A nanobody against a DUF1330 domain-containing protein

The surface this nanobody covers is mostly helical, with a little strand alongside, and mixes greasy side chains with polar and charged ones. It belongs to the target, a DUF1330 domain-containing protein from Alphaproteobacteria. All structures here are models, and every effect on binding is a computed estimate, untested by experiment.

Target sequence: MKLKALVTALLMSVVGTASLAEKAKSFVVLDILPLKDGATLEQAYDYFKGVEPIFAKYDFHRSDAALEVLSIPRGPVTTDVVNLWATDNPQAAFDGIFADKDYLENHVPLRDSIFDLQAATIIVTKRGDTITTPTGKVTHP

Starting nanobody: QVQLQESGGGLVQAGGSLRLSCAASGNIPSNGFMGWYRQAPGKEREFVAAIMGSDFPTYADSVKGRFTISRDNAKNTVYLQMNSLKPEDTAVYYCASDFFSYWGQGTQVTVSS

Folding the sequences together gives this model.
Amino acid sequence: MKLKALVTALLMSVVGTASLAEKAKSFVVLDILPLKDGATLEQAYDYFKGVEPIFAKYDFHRSDAALEVLSIPRGPVTTDVVNLWATDNPQAAFDGIFADKDYLENHVPLRDSIFDLQAATIIVTKRGDTITTPTGKVTHP
Amino acid sequence: QVQLQESGGGLVQAGGSLRLSCAASGNIPSNGFMGWYRQAPGKEREFVAAIMGSDFPTYADSVKGRFTISRDNAKNTVYLQMNSLKPEDTAVYYCASDFFSYWGQGTQVTVSS
């Protein structure tokens, strides 16, 4: 029996307004990355900056700058950084990323020096349906 | 602190099948990454297949439709079913875990024409 730590996806409940006809991606991937001892948030942000253009080739886009964790009031998850990656096709994105030689040769060693990957969690989510209310639209949680 | 042990390689005639196994020791999350890479003599290592959790397989274009990755979390083991093998599939096949942080020592697959 696995006691699964429920991953808190609190940042995924809100979709920004599409007033400029910007199309939201259908899926969001949460990337929960504890730092290794001695690693810094600046090193983590530099890594994310370096991989962003590589992952973008595969429709895997950072939704925000890396989110610094201020507190974890409840639950067993421990992390210093949360990333949100948006895509319309997580399968195709992972197919591309896992085959990308630049990522594997030049960025994975850096990632491994910064993050405790054994404690990392990745969650693939789909955006919910929009619910229309008398005062507007509300994204389904 | 994760160790990976591949098995199931060998010599097979073109058109044949093999099933590779990769048993992991240590703590690998049940929803984590496990995958396969291969390296032929004189070539760069290339991605073959990976699975995250039990339901999220990924494949290189060169093996789609011929290879199937699966995972048995109770046994902490990932499998690669390789069908319709071609001489071009000849390589050392490496298991990887934890988004490429851990690698096995490899198993030789040789496909004769």

Numbering runs sequentially along each chain, without an antibody scheme. Every mutation is in the binder and is judged against the working design, the best so far. The starting nanobody has no reliable modeled pose.

The first round pairs Asp98Thr and Ser101Ala in the CDR3 loop, and the computed result is weaker binding. Neither version docks convincingly, so contacts cannot explain it.

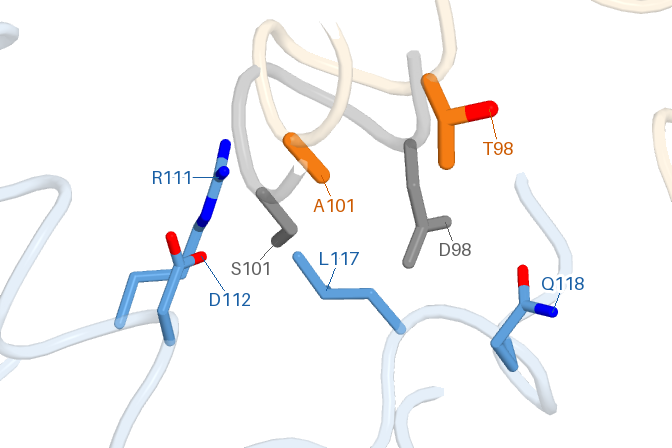
Asp98Thr and Ser101Ala with target Arg111, Asp112, Leu117 and Gln118; in close-ups, old side chains are gray, new ones orange and target residues blue. Throughout, dashed lines are the polar contacts of just the one model drawn; only those that persist from model to model count as bonds in the text.

Swap in Phe33Ile, in CDR1, and the predicted binding weakens. A flat ring becomes a branched chain, but the placement is still too uncertain to interpret.

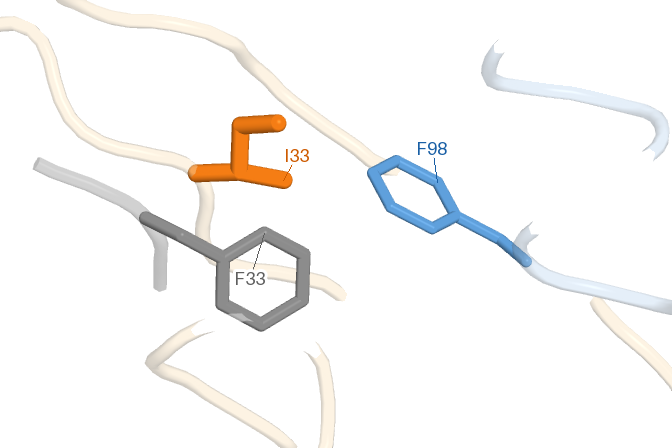
Phe33Ile with target Phe98.

Should Phe56Asn be adopted in CDR2, the target is expected to be held more weakly. Losing greasy surface may matter, though there is again no dependable pose.

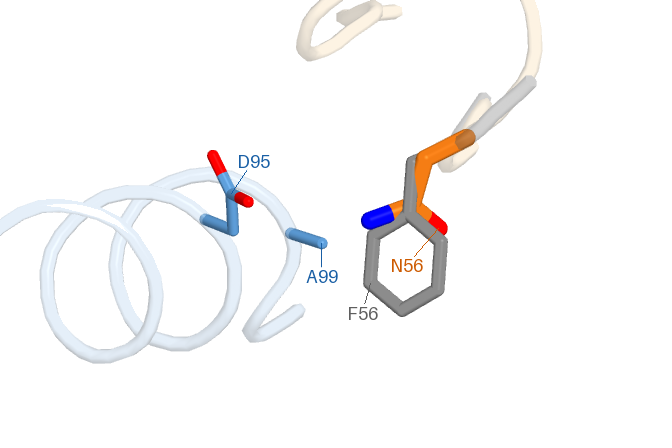
Phe56Asn with target Asp95 and Ala99, the old binder laid onto the new pose.

For Pro57Ile, also in CDR2, the computation gives far tighter binding. A credible pose appears, with the backbone of Ile57 hydrogen-bonded to target Gln91. Proline restricts the backbone and lacks an amide hydrogen, so removing it may be what lets the loop settle. This becomes the working design.

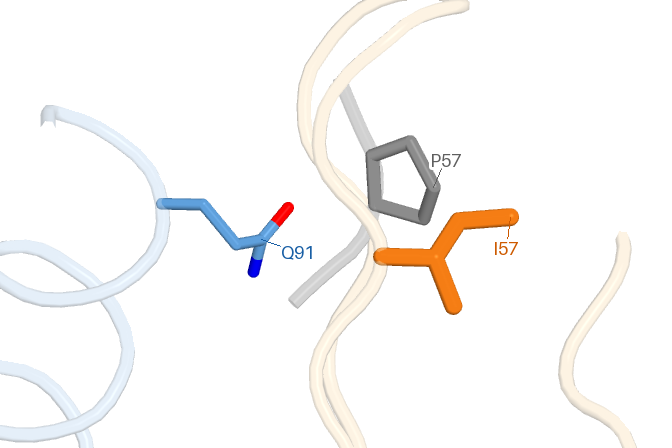
Pro57Ile with target Gln91.

Put in Ser101Arg and the nanobody is modeled as a weaker binder. The serine hydrogen-bonds to target Arg111 and Asp112, whereas arginine rests against target Leu117. Binder Asp98 and Tyr102 also lose contacts with target Gln118, and the new packing apparently does not repay these losses.

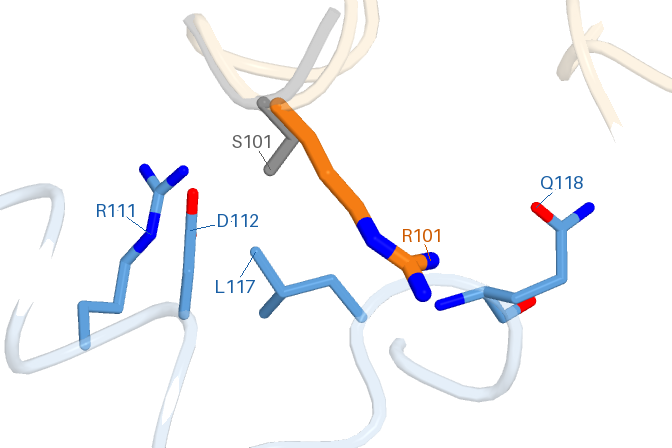
Ser101Arg with target Arg111, Asp112, Leu117 and Gln118.

With Asp98Thr alone, the target should be held about equally tightly, by prediction. A hydrogen bond to target Gln118 gives way to packing on target Leu117, seemingly an even trade. The working design keeps aspartate.

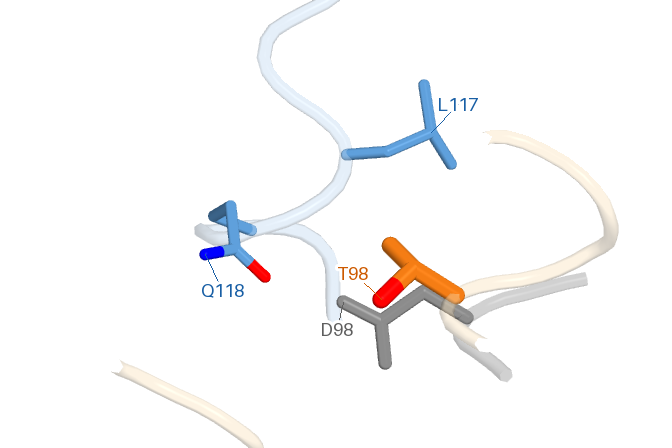
Asp98Thr with target Leu117 and Gln118.

The next round combines Thr58Ser in CDR2 with Ser101Arg, and the computed binding is tighter. Serine keeps threonine's hydrogen bonds to target Gln91 and Asp95. Arg101 again lies on target Leu117, and the same Gln118 contacts go, but binder Tyr102 now hydrogen-bonds to Gln118. Since Ser101Arg alone was unfavorable, the gain probably comes from Thr58Ser, by itself or in combination, although the contacts at 58 do not show why. Both mutations are carried forward.

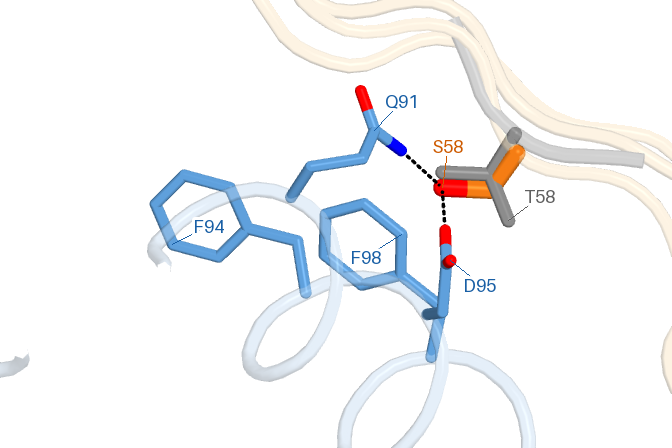
Thr58Ser with target Gln91, Phe94, Asp95 and Phe98.

Swap in Ser58Phe and Asp98Gly, and the model gives a far weaker binder. The new ring touches target Gln91, Phe94, Asp95 and Phe98, but serine's hydrogen bonds vanish and binder Phe56 leaves target Phe94. Binder residue 98 only grazes the target either way. That makes position 58 the likelier cause, though glycine could also loosen CDR3.

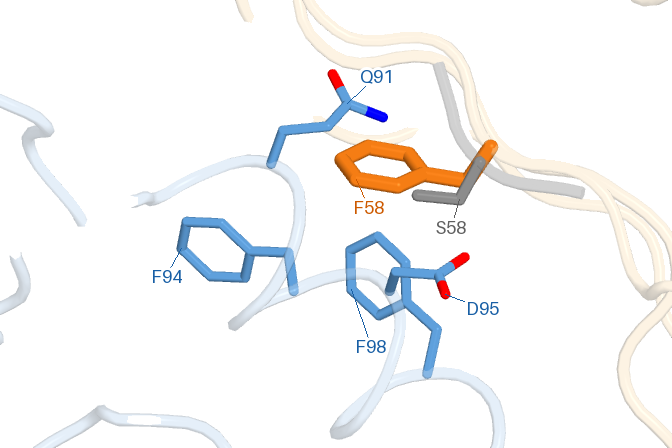
Ser58Phe with target Gln91, Phe94, Asp95 and Phe98.

Should Phe33Met be adopted, the predicted grip stays about the same. Methionine, greasy and flexible, lies against target Phe98 as the ring does. The working design is unchanged.

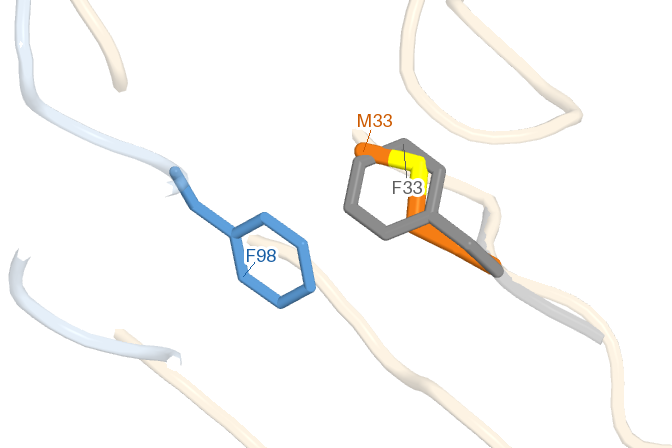
Phe33Met with target Phe98.

Ser58Ile is computed to bind far more weakly, and the reliable pose is lost. Isoleucine cannot reproduce serine's hydrogen bonds to target Gln91 and Asp95. Alongside the threonine and phenylalanine results, this suggests a need for a small side chain with a hydroxyl.

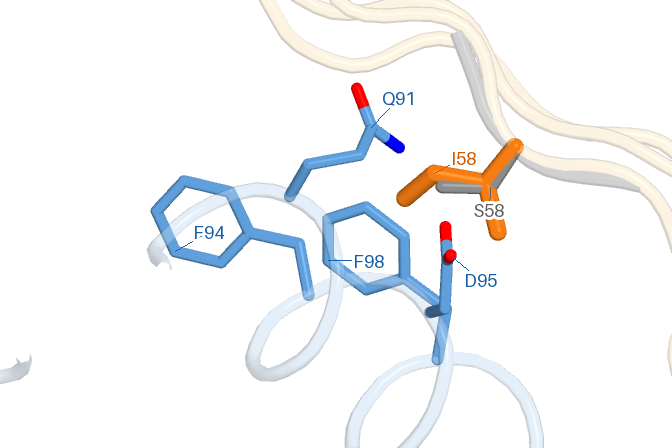
Ser58Ile, laid onto the earlier design's pose, with target Gln91, Phe94, Asp95 and Phe98.

Bring in Phe99Trp and Phe100Tyr, both in CDR3, and predicted binding is much like the working design's. Trp99 preserves the packing on target Phe98 and Ile122 and the backbone hydrogen bond to target Arg111. Tyr100 keeps target Tyr103, Leu104 and Val108 but loses Phe98. The larger rings seem tolerated, and neither is kept.

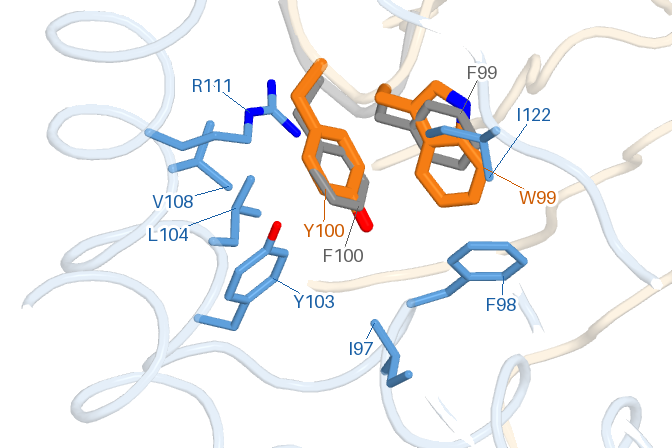
Phe99Trp and Phe100Tyr with target Phe98, Tyr103, Leu104, Val108, Arg111 and Ile122.

If Ile57Met and Tyr102Ser go in together, the expected hold is far weaker. Met57 retains the backbone bond to target Gln91, while Ser102 loses tyrosine's bond to target Gln118 and finds no steady partner. Binder Phe100 and Trp103 also lose packing on target Tyr103 and Leu104, respectively, despite small gains elsewhere. A disturbed CDR3 is plausible, but neither mutation is tested alone.

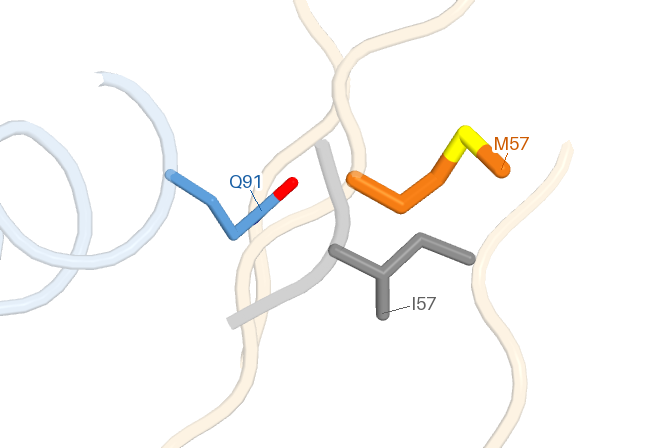
Ile57Met with target Gln91.

For Phe33Tyr, the computed binding is weaker. Both rings pack on target Phe98, so the added hydroxyl may suit this greasy spot poorly. Binder Glu44 also comes near the like-charged target Glu105, but the contacts give no firm explanation.

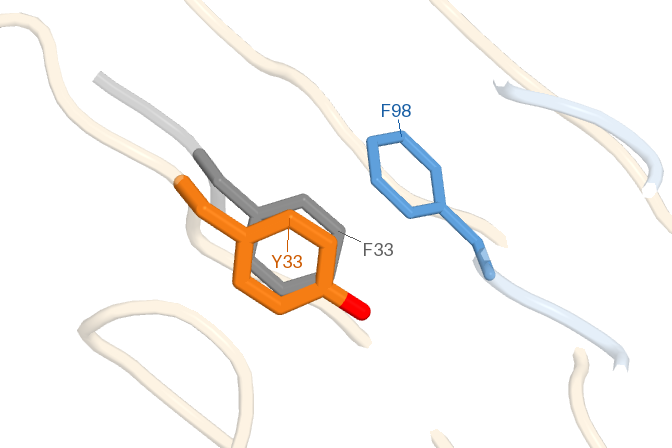
Phe33Tyr with target Phe98.

Swap in Asp55Trp, in CDR2, with Arg101Asn, and modeled binding hardly changes. Aspartate only brushes target Gln91, while tryptophan covers target Pro90, Phe94 and Val124. However, binder Phe56 gives up Pro90 and Val124 and moves onto target Phe98, which binder Ala50 leaves, so one ring seems largely to replace another. Asn101 still touches target Leu117. Neither mutation is retained.

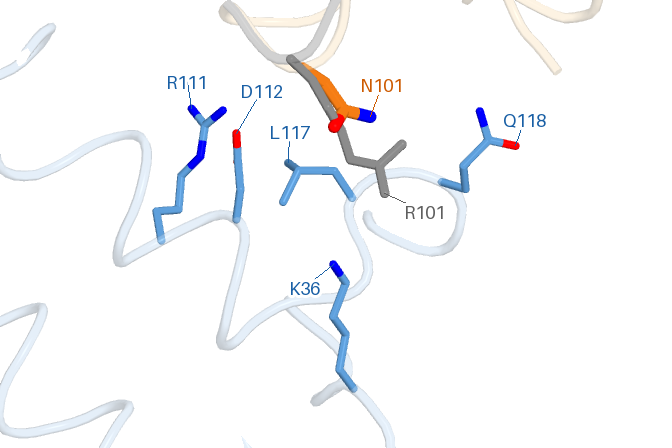
Arg101Asn with target Arg111, Asp112, Leu117 and Gln118.

Should Met52Pro be adopted in CDR2, the target is predicted to be held far more weakly. Methionine spans target Phe94 and Phe98, while proline reaches only Phe98, and binder Tyr102 loses its bond to target Gln118. Shorter reach and a constrained backbone may both contribute.

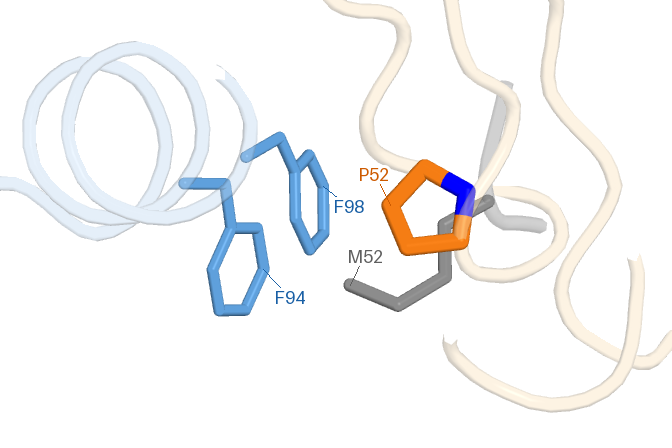
Met52Pro with target Phe94 and Phe98.

Ala50Tyr, in CDR2, gives tighter computed binding. Alanine touches only target Phe98. Tyrosine packs on target Phe94, Asp95 and Phe98 and hydrogen-bonds to Gln91 and Asp95, so ring and hydroxyl appear to suit this half-greasy, half-polar site. That evidently outweighs the costs: binder Ser58 cedes its Gln91 bond and Asp95 packing, binder Phe47 leaves Phe98, and binder Glu44 nears target Glu105. Tyr50 joins the working design.

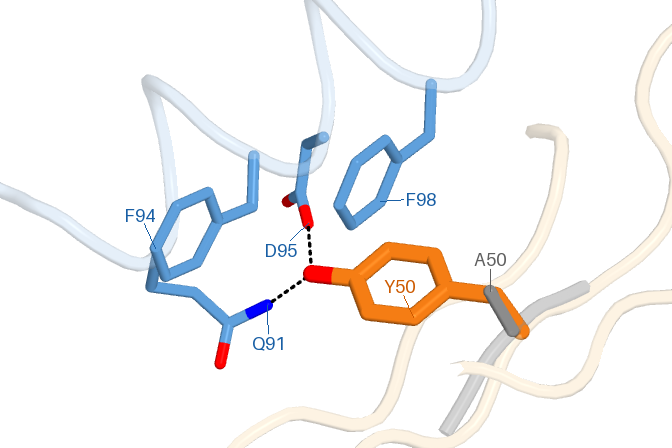
Ala50Tyr with target Gln91, Phe94, Asp95 and Phe98.

Introduce Arg101Gln and the predicted binding stays about level. Glutamine keeps arginine's packing on target Leu117 but not on Gln118, while binder Phe100 gains target Tyr103. The positive charge seems dispensable, though the working design retains arginine.

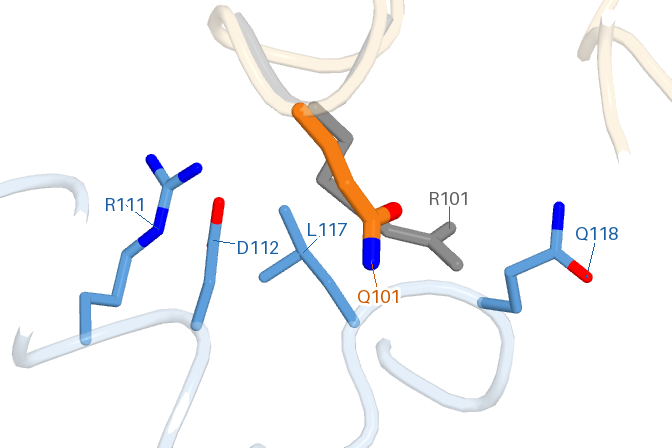
Arg101Gln with target Arg111, Asp112, Leu117 and Gln118.

With Phe56Ala and Arg101Gly together, the expected hold is far weaker, and no trustworthy pose remains. Phe56 had covered target Pro90, Gln91, Phe94 and Val124, and Arg101 had lain on target Leu117 and Gln118. The earlier Phe56Asn result hints that the ring matters, but the two effects cannot be separated here.

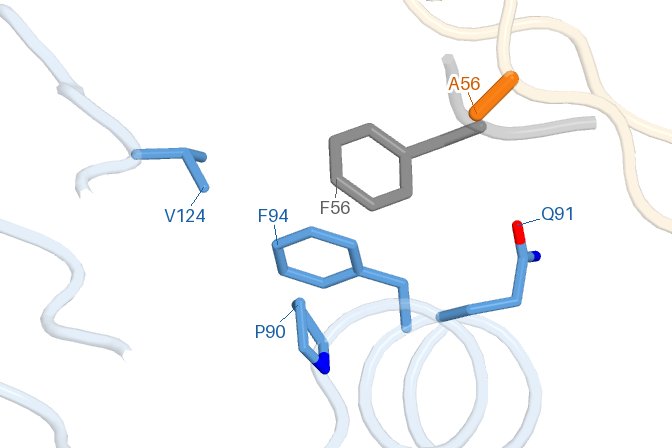
Phe56Ala, laid onto the earlier design's pose, with target Pro90, Gln91, Phe94 and Val124.

The best design overall carries Ala50Tyr, Pro57Ile, Thr58Ser and Ser101Arg. It is predicted to bind far better than the start, with a confidently modeled interface.

Final nanobody: QVQLQESGGGLVQAGGSLRLSCAASGNIPSNGFMGWYRQAPGKEREFVAYIMGSDFISYADSVKGRFTISRDNAKNTVYLQMNSLKPEDTAVYYCASDFFRYWGQGTQVTVSS

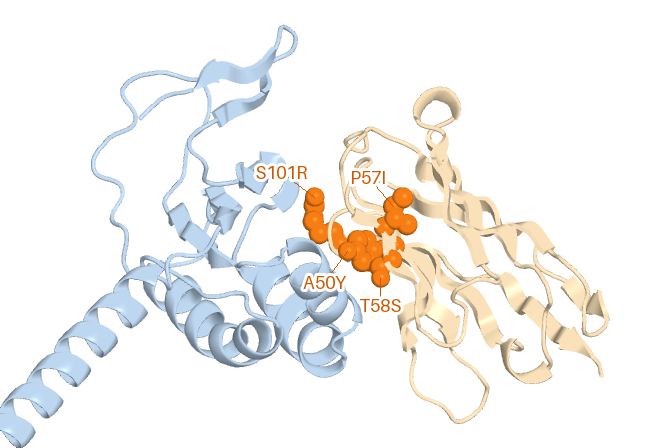
The whole final complex, with the target pale blue, the binder pale orange and side chains that differ from the start as orange spheres.

The predictions favor a binder that surrounds target Phe94 and Phe98 with greasy side chains while satisfying neighboring Gln91 and Asp95. In CDR2, that means tyrosine at 50, methionine at 52, phenylalanine at 56, isoleucine rather than proline at 57, and serine at 58. Binder position 33 accepts phenylalanine or methionine against target Phe98. In CDR3, aromatic rings at 99 and 100 cover target Phe98, Leu104, Val108 and Ile122, while 101 accepts several polar side chains beside target Leu117. The framework also contributes in the model, although it was never varied: binder Tyr37 hydrogen-bonds to the backbone of target Phe98, and binder Glu44 forms a salt bridge with target Lys101.

The predictions disfavor proline at binder positions 52 and 57, large greasy residues at 58, and isoleucine or tyrosine at 33, with isoleucine tried only before a reliable pose emerged. More tentatively, they argue against shrinking binder Phe56 or Tyr102. Added bulk looks most useful where it covers more of the target while keeping its polar groups paired.